A tryptophan sits in a helix near the start of our target, a histidine kinase-like protein from an unclassified Novosphingobium. Its broad indole ring marks one end of a largely hydrophobic site built from helices and strands. Facing it is an 83-residue minibinder.

The target sequence: MRAPWLTTIALVVGELAVNSSKHGAIAHGGAITLSSEDQDGDIVITWHEVSNRPVQATSRDGGQGLNLINRIVRLREGAIDLDWQPDGLTARLRFKGGVAA

The starting binder: SPIERLLLILAAFLASLGAPVTLKTPDGEIEMPRKKVKNDTNEVADVVRSALKEFEENPDGGDDDDESAVEEFQSVLLKKLQQ

In silico complex, binder last:
Amino acid sequence: MRAPWLTTIALVVGELAVNSSKHGAIAHGGAITLSSEDQDGDIVITWHEVSNRPVQATSRDGGQGLNLINRIVRLREGAIDLDWQPDGLTARLRFKGGVAA
Amino acid sequence: SPIERLLLILAAFLASLGAPVTLKTPDGEIEMPRKKVKNDTNEVADVVRSALKEFEENPDGGDDDDESAVEEFQSVLLKKLQQ
């Protein structure tokens, strides 16, 4: 049996990478921390990005990639939180453990 | 663990784009220095497509929902990178 959130994680990370290649650490230098944790039976994936230059506020528009992320995450009954800072972005993706399909 | 394997693949992909990546999992912490990155949008798209294709070649269940979303993401990513 395969967990459907694997594909969701890949898609979310891909969209975050595109954003970073235009406005973040990939574009301007910096660092990315990608992590996974088990919190109370939930699987939490965190993208923590620090850029060497101030991050432009393109996230306020939502962008077409961010709209896709929201749609896909809701289809898997997950949650995503985007927390923009002046120098970066922290994205948290949460799923209940053992969710299939 | 499938999650750790996926995150390792994704971290290597991100490092190839030019950002150093730290991967933290319950099993430990791995640092990936950035690799030399070609300034070529096609190279980025090829890496993403290769990773998605690897997952397609290992189907374990219903393929219509997840594969459609992956293909849509890939198309959007390629379009954005080519502009």

Every structure and binding outcome here comes from computation, not measurement.

At the outset, the binder's first helix lays I3, L6, L7, L10 and L14 along the site, with I3 against that tryptophan, the target's W5. Binder residues P20, T22 and K24 make backbone hydrogen bonds to the target strand running from I32 to S36. We compare each mutant with the working design, the best one so far.

## Mutant 1: N58D and D66P

With N58D and D66P, predicted affinity is essentially unaltered. Binder position 58, in a loop, makes no lasting contact in either form. D66, in the third helix, forms a salt bridge with the target's R76 that proline cannot replace, so that bridge seems dispensable. We keep the starting design.

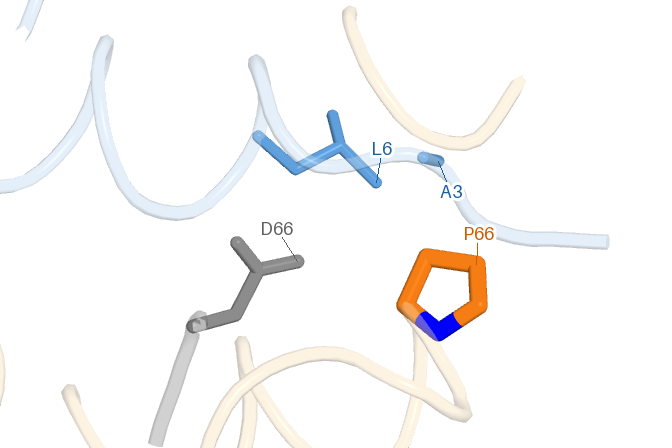
D66P near target A3 and L6, with the old binder laid onto the new pose, the old side chain gray, the new one orange and target residues blue. Dashes in these pictures mark polar contacts in a single prediction; the text follows the consensus of the predictions, so the two can differ.

## Mutant 2: L52W

Under L52W, modelled binding is preserved. The leucine, in the binder's second helix, has no regular partner, while tryptophan reaches the target's T7 and L11. There is apparently room for a big ring, but the added contact brings no clear benefit, and we leave it behind.

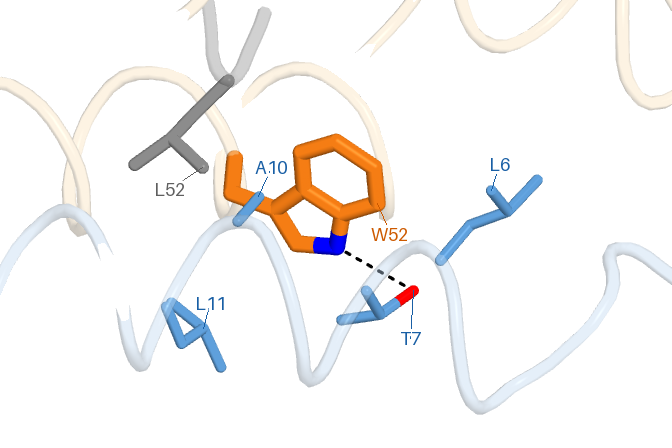
L52W with target L6, T7, A10 and L11.

## Mutant 3: R34A

Versus the working design, R34A is predicted to be an equally good binder. Neither side chain at this binder loop position engages the target. Elsewhere, binder T41 meets target S21 and binder V70 meets target L6, to no evident effect. The arginine stays.

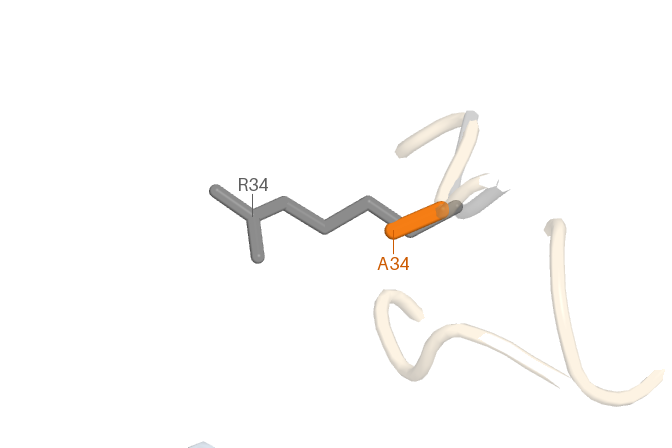
R34A, with no target residue close enough to be drawn.

## Mutant 4: P2N

The binder with P2N is a comparable hit in the calculation. At the start of the first helix, asparagine rests against the target's L6 just as proline does, and binder L77 picks up target G14. This spot seems to accept a polar side chain, but we retain proline.

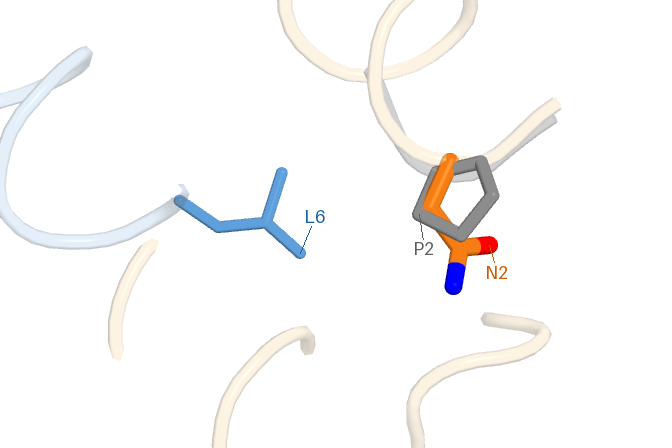
P2N beside target L6.

## Mutant 5: P59L and E72Q

The form carrying P59L and E72Q is expected to grip the target about as tightly. In a binder loop, P59 only grazes the target's R2, whereas leucine lies against its T7. Position 72, in the third helix, stays clear of the target either way. Neither substitution is adopted.

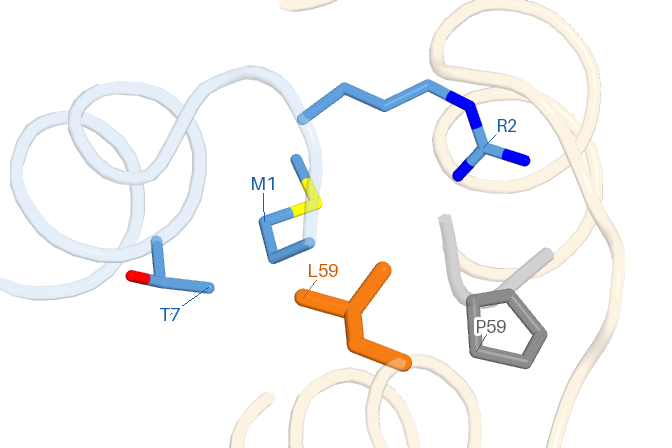
P59L with target M1, R2 and T7.

## Mutant 6: L10K and L23A

Following L10K and L23A, the binder is predicted to bind far more weakly. Binder L10 normally covers the target's A10 and V13, and L23, on the binder's strand, leans on target L34. The mutant cannot be placed reliably, so its contacts are unknown. Putting a charge on a nonpolar patch and trimming a hydrophobic side chain could each be costly, and we cannot separate them. Both leucines stay.

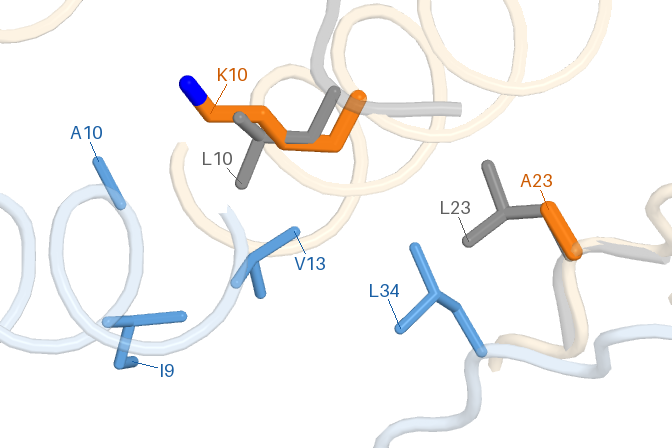
L10K and L23A with target I9, A10, V13 and L34.

## Mutant 7: V48F

For V48F, predicted affinity is improved. From the binder's second helix, valine makes no sustained contact, but phenylalanine reaches the target's A10 and G14. Alanine and glycine leave a shallow hollow on a helix face, which a longer hydrophobic side chain plausibly fills. Binder P2 and L6 also gain contact with target W5, and binder L14 with target V13. This becomes our working design.

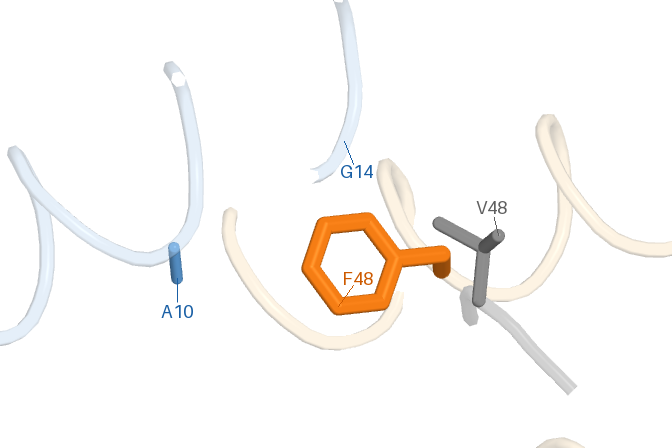
V48F facing target A10 and G14.

## Mutant 8: L23V and E57R

Under L23V and E57R, computed binding is preserved. The shorter valine only brushes the target's L34, while the charge reversal in the binder's second helix finds no partner. Binder L7 slips from target L34 and I45 toward S35, and binder L14 picks up L34, perhaps compensating. We take neither substitution forward.

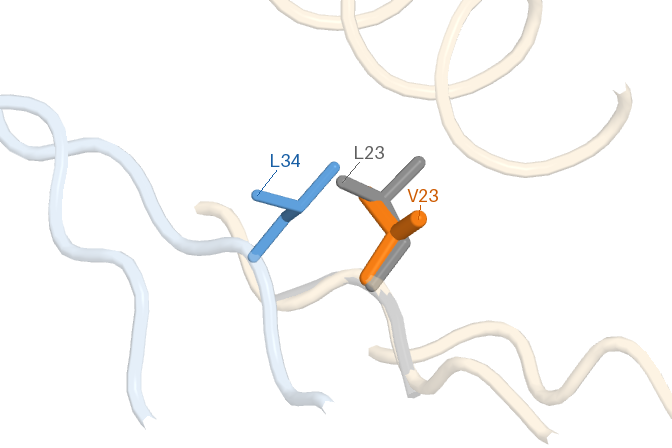
L23V beside target L34.

## Mutant 9: N58D

Against the working design, N58D alone is predicted to bind equally well. The loop asparagine skims the target's R2; aspartate forms a salt bridge with it, as does binder D64. Ion pairs on a flexible terminus compete with water, which may explain the lack of gain. We keep N58.

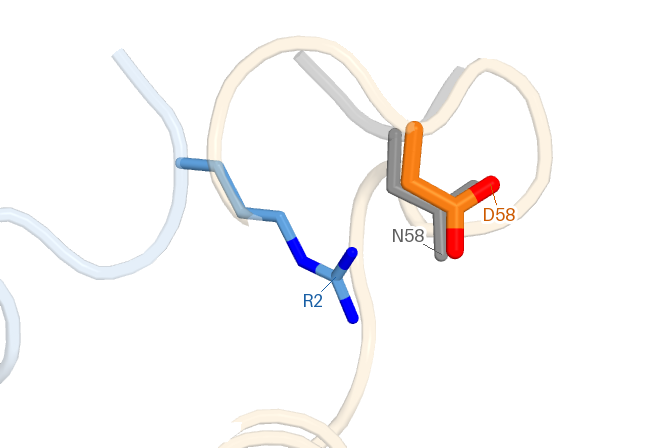
N58D with target R2.

## Mutant 10: A19V

A19V gives a comparable predicted hit. In the loop before the binder's strand, valine touches the same target residues as alanine: A25, I26 and I32. Binder D64 pairs with target R2, while binder L14 loses target V13 and A17. The extra bulk seems merely tolerated, so alanine remains.

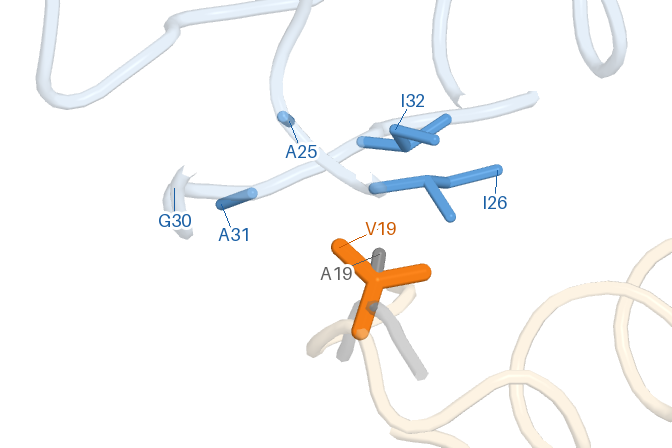
A19V among target A25, I26, G30, A31 and I32.

## Mutant 11: E4Q and E72T

The form with E4Q and E72T is modelled to grip less tightly. Binder position 4 hardly reaches the target's S36 in either form. In the working design, E72 now has a salt bridge to target R2, and threonine loses it. Binder L14, F55 and V70 also lose target V13, R2 and W5, respectively, although the third helix gains contact with target L6 and A10. We cannot pin the cost on one substitution, and both are dropped.

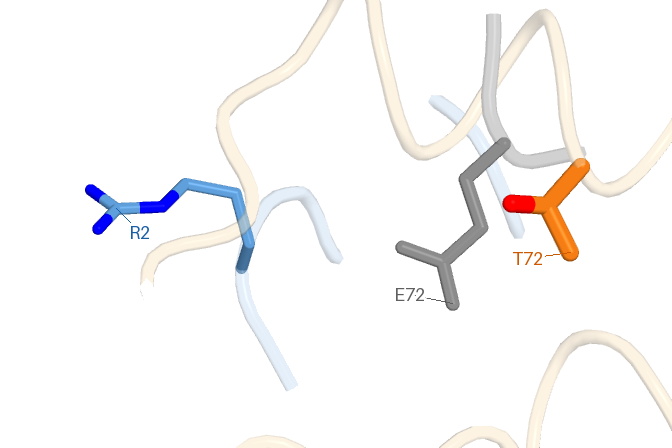
E72T near target R2.

## Mutant 12: E72Q

Following E72Q alone, the binder is expected to bind as strongly as before. Glutamine has glutamate's reach without its charge, and the salt bridge to the target's R2 becomes a hydrogen bond. A negative charge here therefore looks unnecessary. The working design is unchanged.

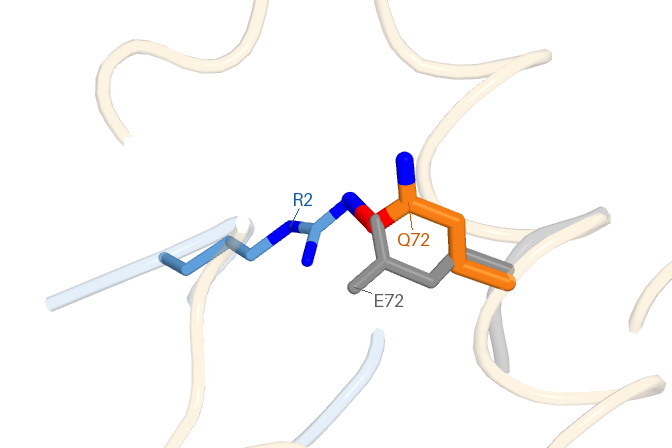
E72Q with target R2.

## Mutant 13: L7Q and A11L

With L7Q and A11L, predicted affinity is severely compromised. Binder L7 nestles against L34, S36 and I45 on the target's strands; glutamine offers only a hydrogen bond to S36. One helical turn along, leucine loses even the faint contact that A11 has with target L34. Binder L6, L14 and A19 shed contacts too. Giving up the hydrophobic fit at 7 is a likely cause, though A11L may contribute. We discard both.

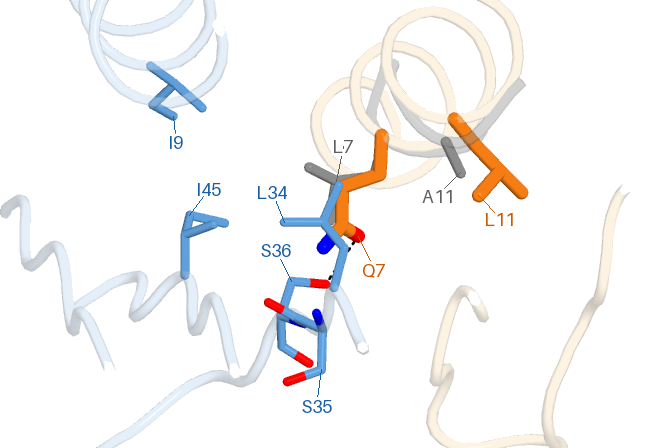
L7Q and A11L with target I9, L34, S35, S36 and I45.

## Mutant 14: I3L and L7R

Under I3L and L7R, modelled binding is greatly impaired. Leucine at binder position 3 keeps the target's I43 but trades W5 for S36. Arginine at 7 touches and hydrogen-bonds to S36, leaving target L34 and I45. Binder L14 and A19 again lose contacts, and new ones elsewhere do not make up the difference. A polar residue at 7 has again accompanied a large loss, suggesting that this patch needs hydrocarbon, though neither mutant isolates it. I3 and L7 stay.

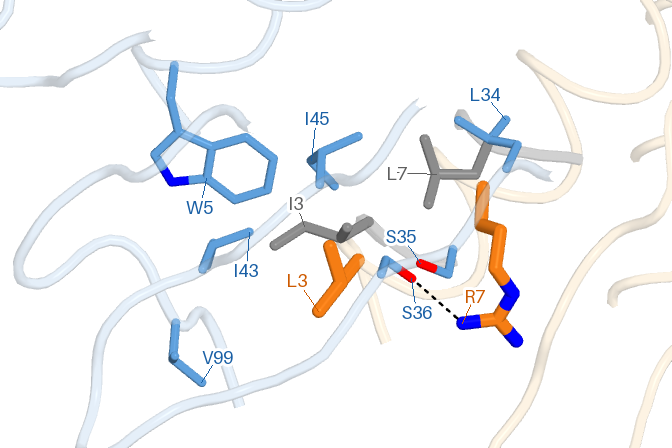
I3L and L7R with target W5, L34, S36, I43 and I45.

## Mutant 15: L10D and P20F

Versus the working design, the L10D and P20F variant is predicted to be the weaker binder. Aspartate still touches the target's V13, but sets a charge against a nonpolar side chain. In the binder's loop, phenylalanine keeps the backbone bond to target I32 and adds one to G30. Binder L14, T22 and F55 lose target V13, T33 and L6, respectively. The charge at 10 is a reasonable suspect, as with lysine earlier, but P20F is not cleared. Neither is kept.

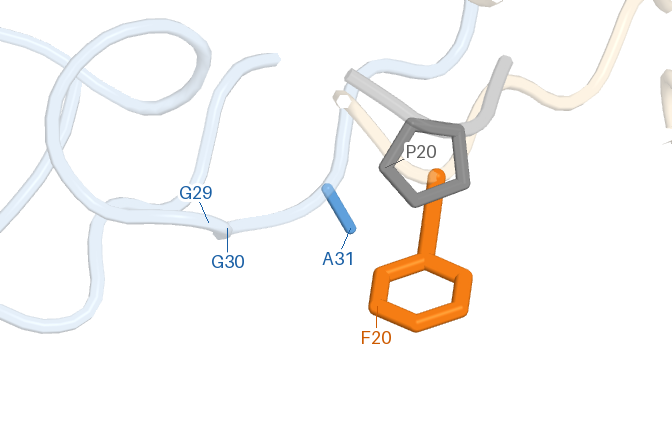
P20F beside target G29, G30 and A31.

## Mutant 16: I3V and L6A

The binder with I3V and L6A is a weaker predicted hit. Both substitutions shorten side chains in the first helix, and both positions still touch the target's W5. But valine no longer reaches target I43, and alanine gives up target L6 and I9. Thinner hydrophobic coverage probably explains the loss, and we keep the longer residues.

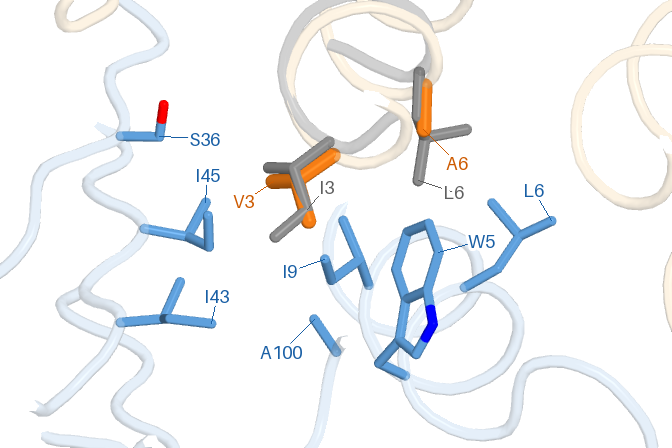
I3V and L6A with target W5, L6, I9 and I43.

## Mutant 17: E56Y

The E56Y form is expected to grip the target less tightly. In the binder's second helix, glutamate lies against the target's T7. Tyrosine keeps that contact and adds target M1, while binder L52 loses T7. The ring may crowd its neighbor away, though the contacts do not settle the cause. E56 remains.

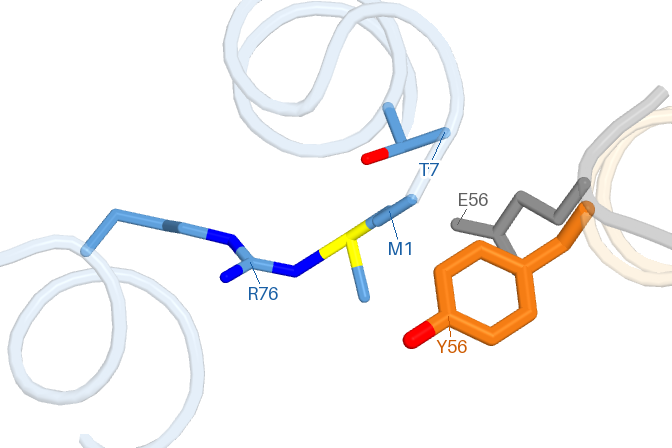
E56Y with target M1, T7 and R76.

## Mutant 18: F48M and E72F

Following F48M and E72F, the binder is predicted to bind more strongly. Methionine covers the target's A10 and G14, as phenylalanine does, and its flexible chain may fit that shallow surface better. F72 gives up the salt bridge to target R2 and finds no new partner, so losing that bridge need not weaken a design.

Around them, binder L10 and F73 gain target A10, and binder V44 takes up target A17 as binder L14 leaves it. Binder P20 and T22 lose touch with target A31 and T33. Neither substitution can claim the credit alone, and both enter the working design.

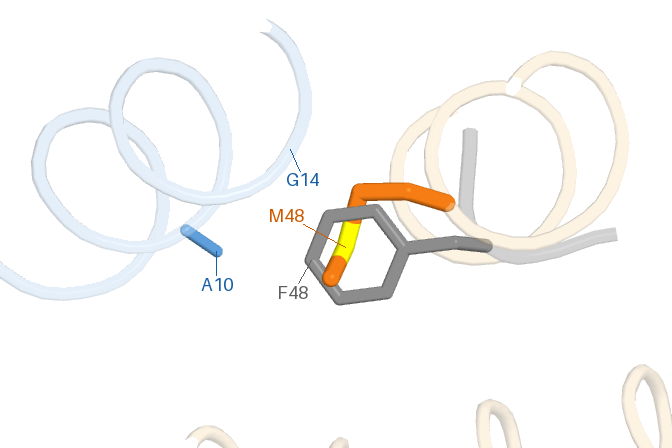
F48M facing target A10 and G14.

## Mutant 19: L6F and T41G

With L6F and T41G, predicted affinity is compromised. Phenylalanine keeps binder L6's contacts with target W5, L6 and I9, and adds A10. In the second helix, glycine loses threonine's contact with target K22 and only grazes V18 and S21. Meanwhile binder L7, L10 and M48 lose target S36, A10 and G14, respectively, despite gains around the binder's strand. The ring may displace its neighbors, or glycine may loosen the helix. We adopt neither.

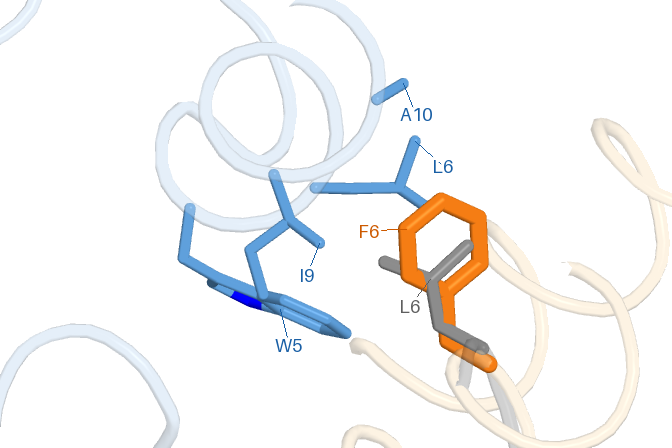
L6F with target W5, L6, I9 and A10.

## What this target wants

The best design overall is mutant 18, which differs from the start by V48M and E72F. It is predicted to bind far better than the starting binder, and its interface is modelled with confidence.

Its sequence: SPIERLLLILAAFLASLGAPVTLKTPDGEIEMPRKKVKNDTNEVADVMRSALKEFEENPDGGDDDDESAVEFFQSVLLKKLQQ

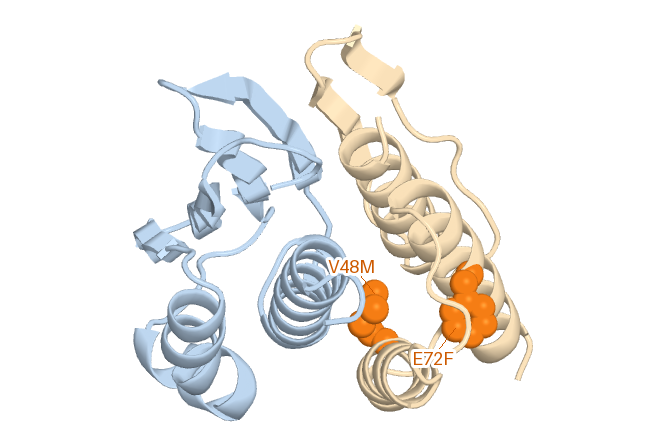
The whole final complex, with the target pale blue, the binder pale orange and side chains that differ from the start as orange spheres.

The predictions favor a continuous aliphatic face on the binder's first helix: I3 against the target's W5 and I43, L6 against its W5, L6 and I9, L7 against its L34 and I45, and L10 against its A10 and V13. Binder L14 continues that face toward target W47. Alongside it, binder P20, T22 and K24 retain their backbone bonds to the target's strand, with L23 against target L34.

In the second helix, the predictions favor a long hydrophobic side chain at 48, methionine or phenylalanine, over the target's A10 and G14. That is the only position where a substitution made alone improves predicted binding.

They disfavor polar or charged residues at binder positions 7 and 10, shorter side chains at 3 and 6, and the combination of a ring at 6 with glycine at 41, although all that evidence comes from paired substitutions. Tyrosine at 56 is disfavored on its own, and salt bridges to the target's R2 or R76 appear to add little. What the predictions favor most is well-fitted hydrophobic coverage of the target's helix and the strands beside it.